Side-chain substitutions in a minibinder against an AraC-like DNA-binding protein

The target was an AraC-like DNA-binding protein from an unclassified Microbacterium.

Target sequence: MSLNAYIWAANLPLSVCNGTPFRVLLQLADRADDLGYGAYPHVSTIAERLECSERTVQRAIKELRACDLIREGDQRWVEHLDPRYRPTVYDVLTTALRYTEERGGGLETRGDT

Starting binder sequence: SKMLEILILLKAKIVLSYYTDAIEDGLSREEAIEIVRRFLRRDVKSEETRRRILERAYELAKKYYPDLADEIKEMVEKILQ

Predicted complex (target, then binder):
């Protein structure tokens, strides 16, 4: 478990990530290293834990990628696995500073309410 | 502790994720409440911690889901009764 990734997720504004995508993000964060790298759970494992369909998980992953909260990671993490059962590797982008406050004269917060 | 506050915040966001998903899927309020009860029974053993999670979820709902805030307040009251 990456406490760093969990702390980061807990502090994301709900305007940035909510609903099923948020719950999927937590599943990926639980399986990443302390830098957010190398989460490779099977989609079926996430779907079982969240009690939803695999299609629902796949849509949530697409949304997380579109929001720059995750990316595809280095496939060398899974090269030792049977190709028929090799999951996609994801990195959780815990250092996405685009959500931090801007410096300067304006009082504007990006990516939240 | 600071870790407990982070976990309460995290689980409050999970509570909202379940409730809002259920409502968006067309489920009744009672069905959405039962989904939240099931999550809390499974993942949170302490009644005091459940109360703190639900109260935090209401605070977040007032900010992020103002149209649902009254429903969330009723959910909190029903689960804690």
């Amino acid at each position: 478990m990456s406490l760093n990734a969990y702390i980061w997720a807990a502090n994301l504004p709900l305007s940035v990530c909510n609903g099923t995508p948020f719950r999927v993000l937590l599943q990926l964060a639980d399986r990443a290293d302390d830098l957010g790298y190398g989460a490779y759970p099977h989609v079926s494992t996430i779907a079982e834990r969240l009690e939803c369909s695999e299609r629902t998980v796949q849509r949530a992953i697409k949304e997380l990628r579109a929001c720059d909260l995750i990316r595809e990671g280095d496939q060398r993490w899974v090269e030792h696995l049977d190709p028929r059962y090799r999951p996609t590797v994801y990195d959780v982008l815990t250092t996405a500073l685009r959500y931090t406050e801007e410096r300067g004269g304006g009082l504007e917060t990006r990516g939240d309410t | 502790s600071k870790m407990l506050e982070i976990l309460i915040l995290l689980k409050a966001k999970i509570v909202l994720s379940y409730y809002t998903d259920a409502i968006e899927d067309g489920l009744s309020r009672e069905e959405a409440i039962e989904i939240v009860r099931r999550f809390l029974r499974r993942d949170v053993k302490s009644e005091e911690t459940r109360r703190r999670i639900l109260e935090r979820a209401y605070e977040l709902a007032k900010k992020y889901y103002p149209d649902l805030a009254d429903e969330i307040k009723e959910m909190v009251e029903k689960i804690l009764q």

Every structure and every effect on binding described here was predicted by a computer model, not measured.

Trial 1. L9N and R42A replaced binder Leu9, which rested against target Ala10, and binder Arg42, which grazed target Arg49 and Glu51. Versus the incumbent, the best design so far and here the starting one, the pair was predicted to bind far worse and was dropped. Asn9 hydrogen-bonded to the backbone of target Ala10, while Ala42 made no lasting contact. The new bond apparently could not repay the loss of nonpolar packing, positive charge or both.

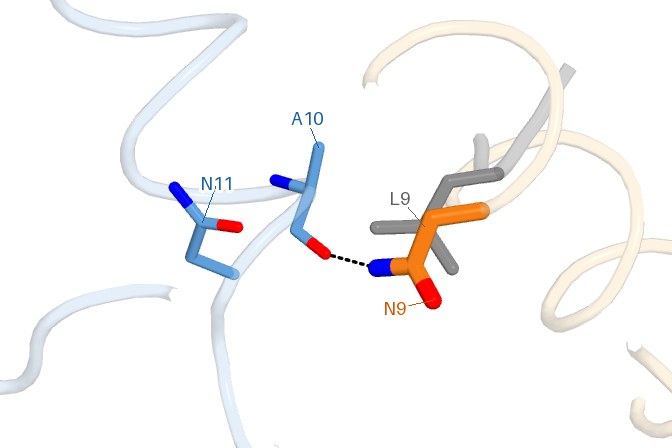
L9N beside target Ala10 and Asn11, with the old side chain in gray, the new one in orange and target residues in blue. Here and below, any dashes link polar atoms that lie close in one sampled model; the text goes by what most predictions agree on, which may be fewer bonds.

Trial 2. D21W replaced binder Asp21, which lay against target Gly19, hydrogen-bonded to the backbone and side chain of Thr20, and formed a salt bridge with Arg23. With this substitution, predicted binding was far poorer. The model could not place the variant reliably, and it was discarded. A bulky, uncharged indole presumably could not sustain a network built around a carboxylate.

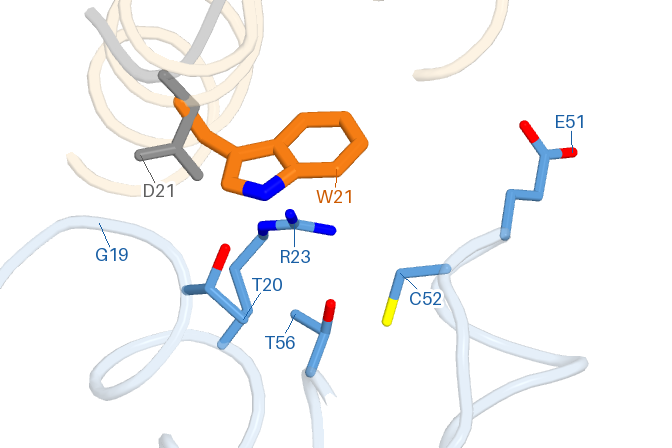
D21W with nearby target residues, including Gly19, Thr20 and Arg23.

Trial 3. I6R put a charged side chain in place of binder Ile6, which packed against target Ile7. Binding was expected to fall sharply relative to the incumbent, which stayed. Arg6 only brushed Ile7, and binder Leu9 lost target Ala10, although binder Asp21 gained packing against target Thr20. This nonpolar patch seemed to need a nonpolar partner.

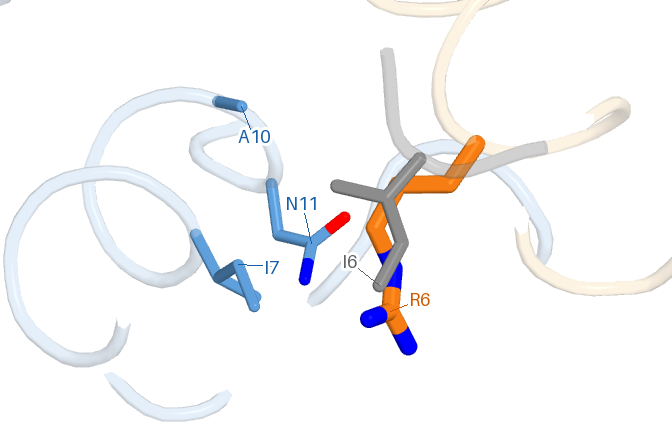
I6R near target Ile7, Ala10 and Asn11.

Trial 4. M3L changed binder Met3, which had no stable target contact, and Y64I changed Tyr64 in the third helix, which leaned on target Leu14. Per the model, the pair probably impaired recognition severely, and neither was kept. No dependable binding arrangement emerged. A branched isoleucine may have covered Leu14 less well than a ring, but the two effects were not separated.

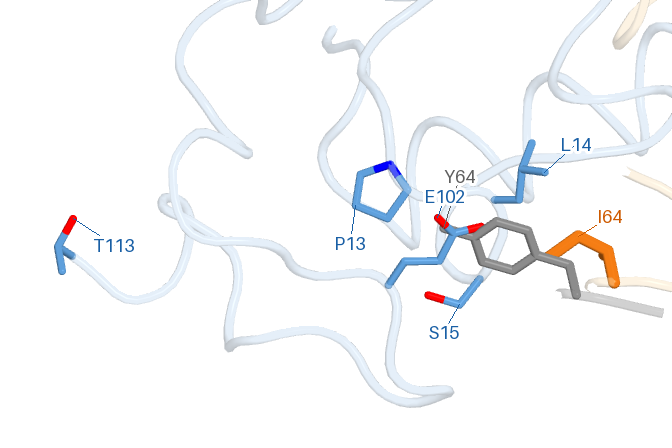
Y64I with target residues including Pro13, Leu14, Ser15 and Glu102.

Trial 5. L16N altered binder Leu16, a first-helix residue that only skimmed target Leu14. In this variant, the modelled interaction was greatly weakened, so leucine stayed. The binder's placement became uncertain. Losing so light a contact hardly explained this; asparagine, a poor helix former, may have unsettled the binder itself.

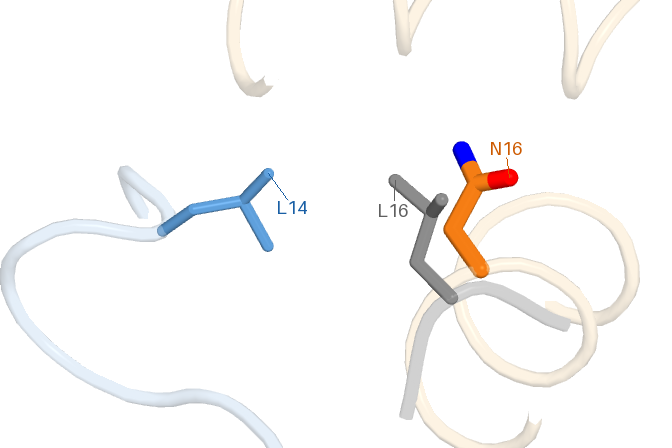
L16N next to target Leu14.

Trial 6. K63G removed the side chain of binder Lys63, in the third helix, which had no persistent contact with the target. Versus the incumbent, it was predicted to bind worse and was set aside. Gly63 made no steady contact either. Its flexibility may have loosened the helix carrying the neighboring Tyr64.

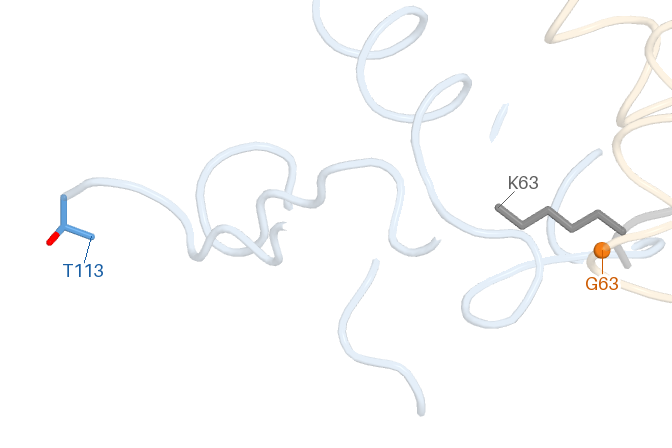
K63G with target Thr113.

Trial 7. K13R came with R42W. Binder Lys13 hydrogen-bonded to the backbone of target Ala10 and Leu12 and lay against Leu14 and Phe22, while binder Arg42 lightly touched target Arg49 and Glu51. With both made, computed binding was much poorer, and the incumbent stood. Arg13 kept the lysine's contacts and added backbone bonds to target Ala9 and Cys17, and binder Tyr65 bonded to target Asn18. However, Trp42 found no steady partner, and binder Leu10 lost target Tyr6. Extra hydrogen bonds were thus no guarantee of improvement, though either substitution could have done the harm.

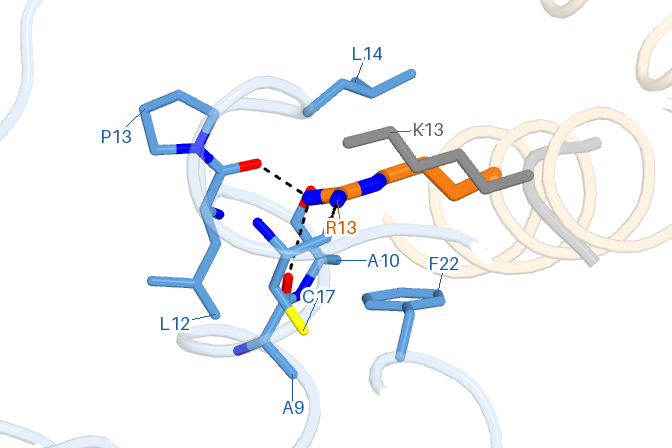
K13R among target Ala9, Ala10, Leu12, Pro13, Leu14, Cys17 and Phe22.

Trial 8. S17N changed binder Ser17, which sat against target Gly19 and Arg23 and hydrogen-bonded to the latter, while Y64G removed the binder ring covering target Leu14. Binding was expected to drop steeply from the incumbent's level, and both were rejected. The model settled on no trustworthy complex. Crowding at position 17 and lost packing at 64 were both plausible causes.

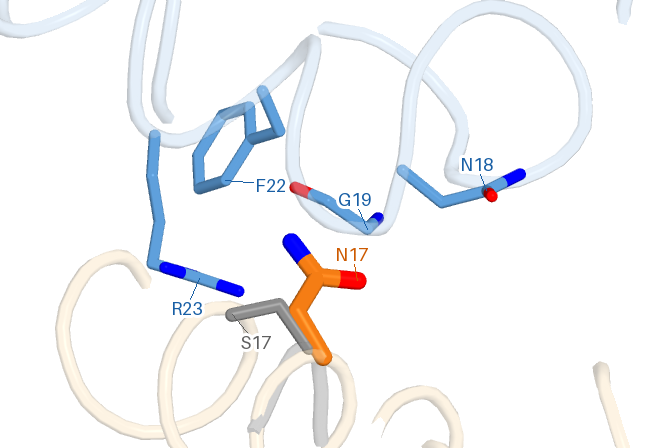
S17N, overlaid on the earlier design's pose, near target Asn18, Gly19, Phe22 and Arg23.

Trial 9. Y64F removed only the hydroxyl from binder Tyr64, whose side chain met target Leu14. Per the model, this probably impaired recognition greatly, so tyrosine remained. Phe64 still packed against Leu14, leaving the result unexplained by the contacts, although the hydroxyl appeared to matter.

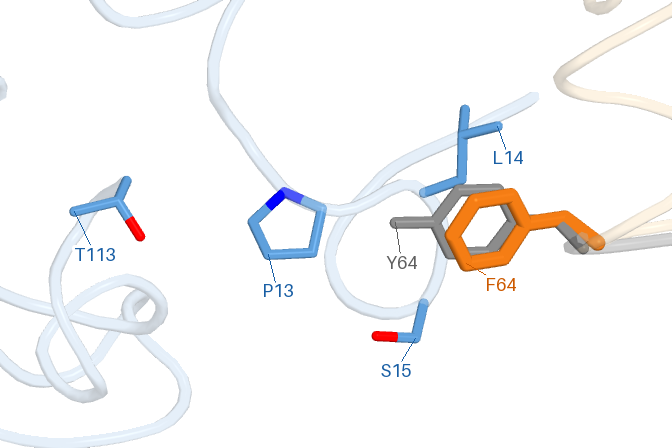
Y64F beside target Pro13, Leu14, Ser15 and Thr113.

Trial 10. L60F and Y64I changed binder Leu60 and Tyr64, which both rested on target Leu14. In this variant, the predicted interaction was much weakened, and the pair was dropped. No reliable placement was found. A ring at position 60 apparently could not stand in for the tyrosine at 64.

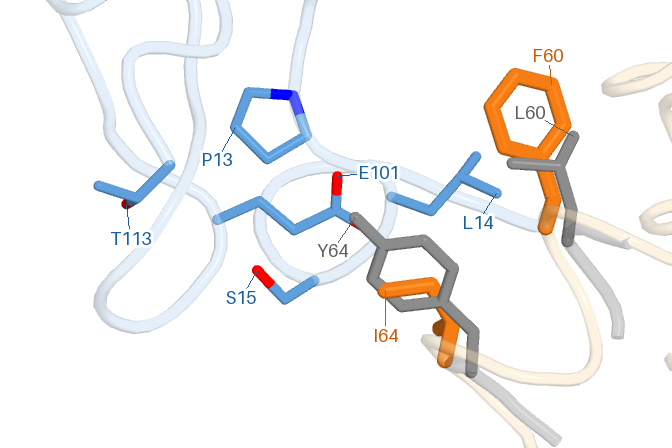
L60F and Y64I with target residues including Pro13, Leu14 and Ser15.

Trial 11. K2Y and D43E changed binder Lys2 in the first helix and Asp43 in the second, neither in steady contact with the target. Versus the incumbent, the variant was predicted to bind better and took its place. Tyr2 grazed target Ile7, while Glu43 had no lasting target partner. Elsewhere, binder Arg56 gained a salt bridge with target Glu102, and binder Tyr64 reached target Ser15. The ring may have extended the nonpolar patch, or glutamate, a better helix former than aspartate, may have steadied the binder.

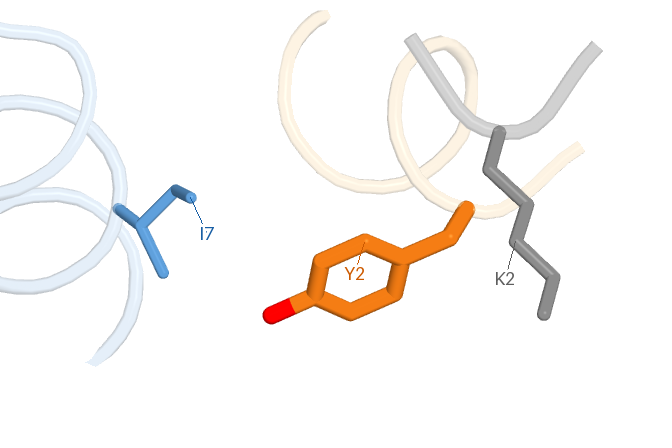
K2Y beside target Ile7.

Trial 12. D21E lengthened binder Asp21, the partner of target Gly19, Thr20 and Arg23, by one carbon. With this change, predicted binding was comparable, and the incumbent was retained. Glu21 reproduced the aspartate's contacts, suggesting that the carboxylate mattered more than its exact reach. The Arg56 and Tyr64 contacts the binder had just gained disappeared, as did packing of binder Ser17 against target Arg23, at no evident net cost.

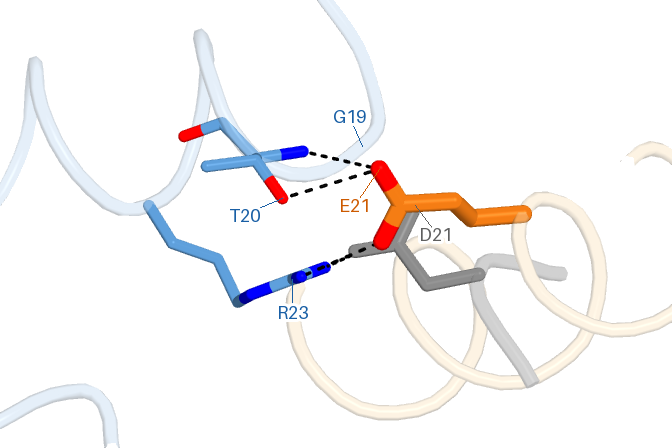
D21E facing target Gly19, Thr20 and Arg23.

Trial 13. L7R replaced binder Leu7, which had no stable target contact, and K63I replaced binder Lys63, now brushing target Glu101. Binding was expected to increase, and this variant became the incumbent. Arg7 packed against target Tyr6, Ile63 against target Arg103, and binder Leu10 against target Ala9 as well, while the links from binder Arg56 to target Glu102 and binder Tyr64 to target Ser15 lapsed. Arginine often lies well against aromatic rings, and isoleucine can cover an arginine's hydrocarbon stem, so either substitution might have helped.

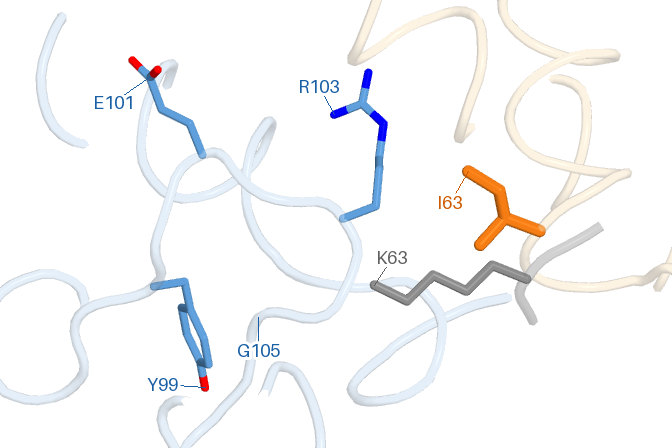
K63I near target Tyr99, Glu101, Arg103 and Gly105.

Trial 14. Y2H and Y18R replaced two binder tyrosines, Tyr2, by now packed against target Ile7, and Tyr18, which lay against target Arg23. Per the model, recognition probably suffered badly, and both tyrosines stayed. The complex could not be modelled with confidence. Arg18 may have repelled target Arg23, and the more polar histidine may have suited Ile7 less well.

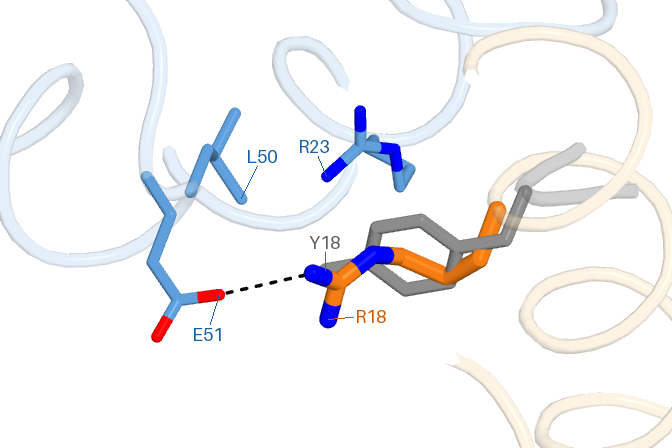
Y18R with target Arg23, Leu50 and Glu51.

Trial 15. I14T changed binder Ile14, which contacted target Arg23 and Leu26, and D21E again lengthened the binder acid facing target Gly19, Thr20 and Arg23. In this variant, the computed interaction was greatly weakened, and neither was adopted. No convincing arrangement emerged. Since D21E alone had been tolerated in an earlier incumbent, suspicion fell on the small, polar threonine, though it was never tested separately.

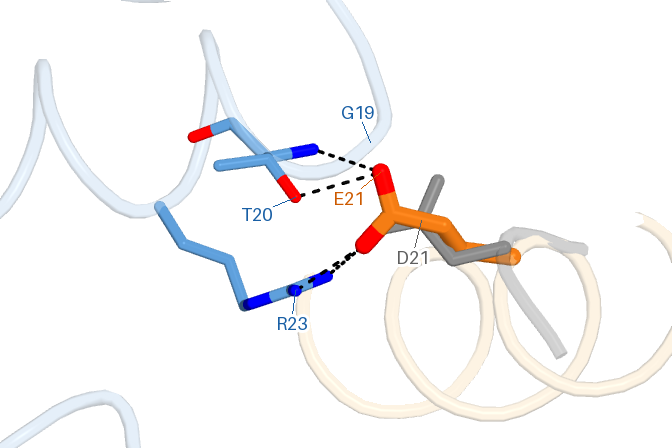
D21E alongside target Gly19, Thr20 and Arg23.

Trial 16. T49M altered binder Thr49, a third-helix residue with no lasting target contact. Versus the incumbent, it was predicted to bind worse and was left out. Met49 did not engage the target either, so the contacts offered no explanation.

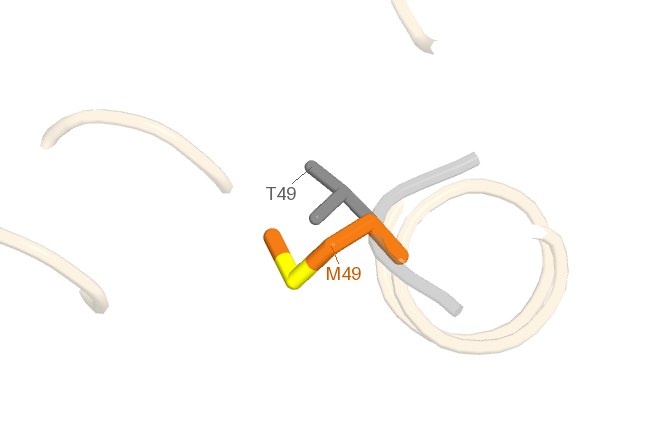
T49M, with no target residue close enough to be drawn.

Trial 17. S17E placed an acid at binder Ser17, which nestled against target Gly19 and hydrogen-bonded to Arg23. With glutamate there, modelled binding was far poorer, so serine was kept. The binder had no well-defined position on the target. Although a salt bridge to Arg23 might have seemed possible, the space was probably too tight, consistent with the earlier variant containing S17N.

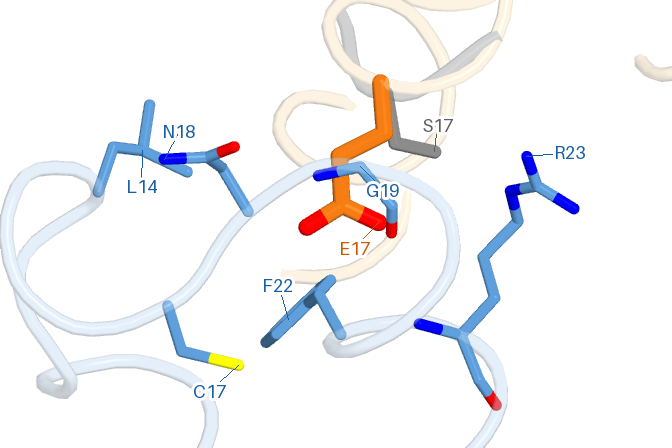
S17E, overlaid on the earlier design's pose, with target residues including Gly19, Phe22 and Arg23.

Trial 18. D21H replaced the binder carboxylate bonded to target Thr20 and Arg23, and Y64T replaced the binder ring on target Leu14. Binding was expected to decrease greatly relative to the incumbent, which remained. The model gave no dependable complex. Other replacements at each position had been damaging alone, so both substitutions may have contributed.

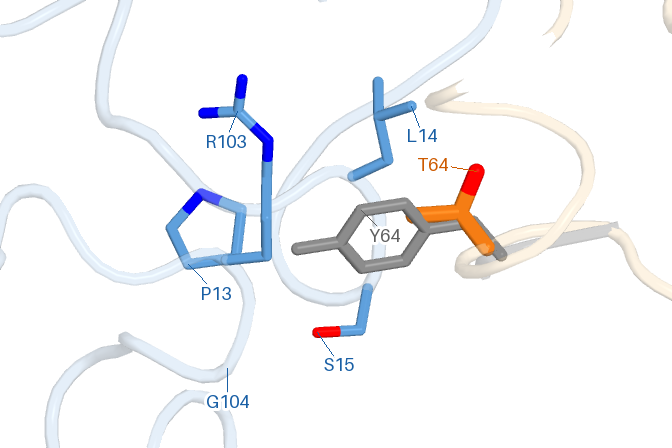
Y64T, overlaid on the earlier design's pose, with target residues including Pro13, Leu14 and Ser15.

Trial 19. L10A trimmed binder Leu10, which packed against target Tyr6, Ala9 and Ala10. Per the model, it probably enhanced recognition, and it was carried forward. The new alanine kept only the Tyr6 contact. Binder Met3 gained packing against target Ile7, while binder Ile6 and Leu9 lost target Ala10. A smaller side chain may have let the first helix settle more comfortably on the target.

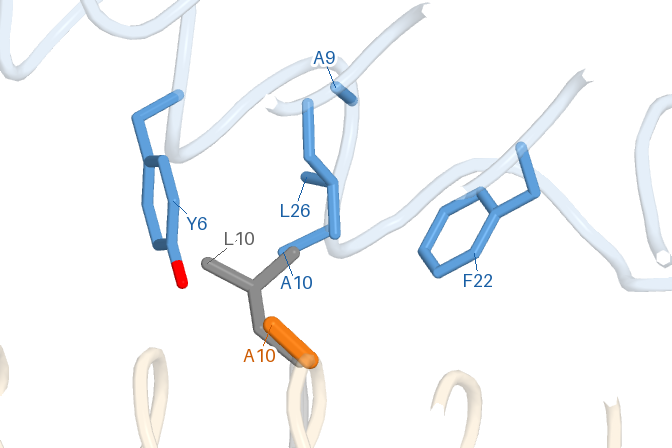
L10A among target Tyr6, Ala9, Ala10, Phe22 and Leu26.

The best design carried K2Y, L7R, L10A, D43E and K63I. It was predicted to bind far better than the starting design, and its interface was modelled with confidence.

Final binder sequence: SYMLEIRILAKAKIVLSYYTDAIEDGLSREEAIEIVRRFLRREVKSEETRRRILERAYELAKIYYPDLADEIKEMVEKILQ

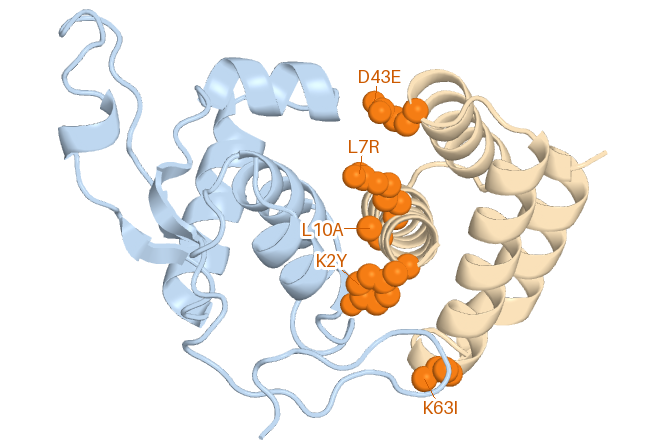
The whole final complex, with the target in pale blue, the binder in pale orange and side chains that differ from the start as orange spheres.

The predictions favored a binder whose first helix carried most of the interface. Toward one end, nonpolar Met3, Ile6 and Leu9 and a small Ala10 covered target Leu3, Tyr6, Ile7 and Asn11. In the middle, binder Lys13 bonded to the target backbone at Ala10 and Leu12 and paired with Glu102, while binder Ile14 gave nonpolar cover to target Phe22, Arg23 and Leu26. Around target Gly19, Thr20 and Arg23, the preferred binder residues were a small serine at 17, a tyrosine at 18 and either acid at 21. Support for Leu9, Lys13, Ile14 and Tyr18 rested only on contacts and paired substitutions.

Beyond that helix, binder Arg38 and Arg42 formed salt bridges with target Glu51, and position 64 favored tyrosine, which in the final design both covered target Leu14 and hydrogen-bonded to Glu102. The predictions argued against arginine at binder position 6, asparagine at 16, a larger side chain at 17, loss of the acid at 21, methionine at 49, glycine at 63 and even phenylalanine at 64. They favored preserving the central polar contacts, varying positions at the rim of the interface and reducing bulk at position 10.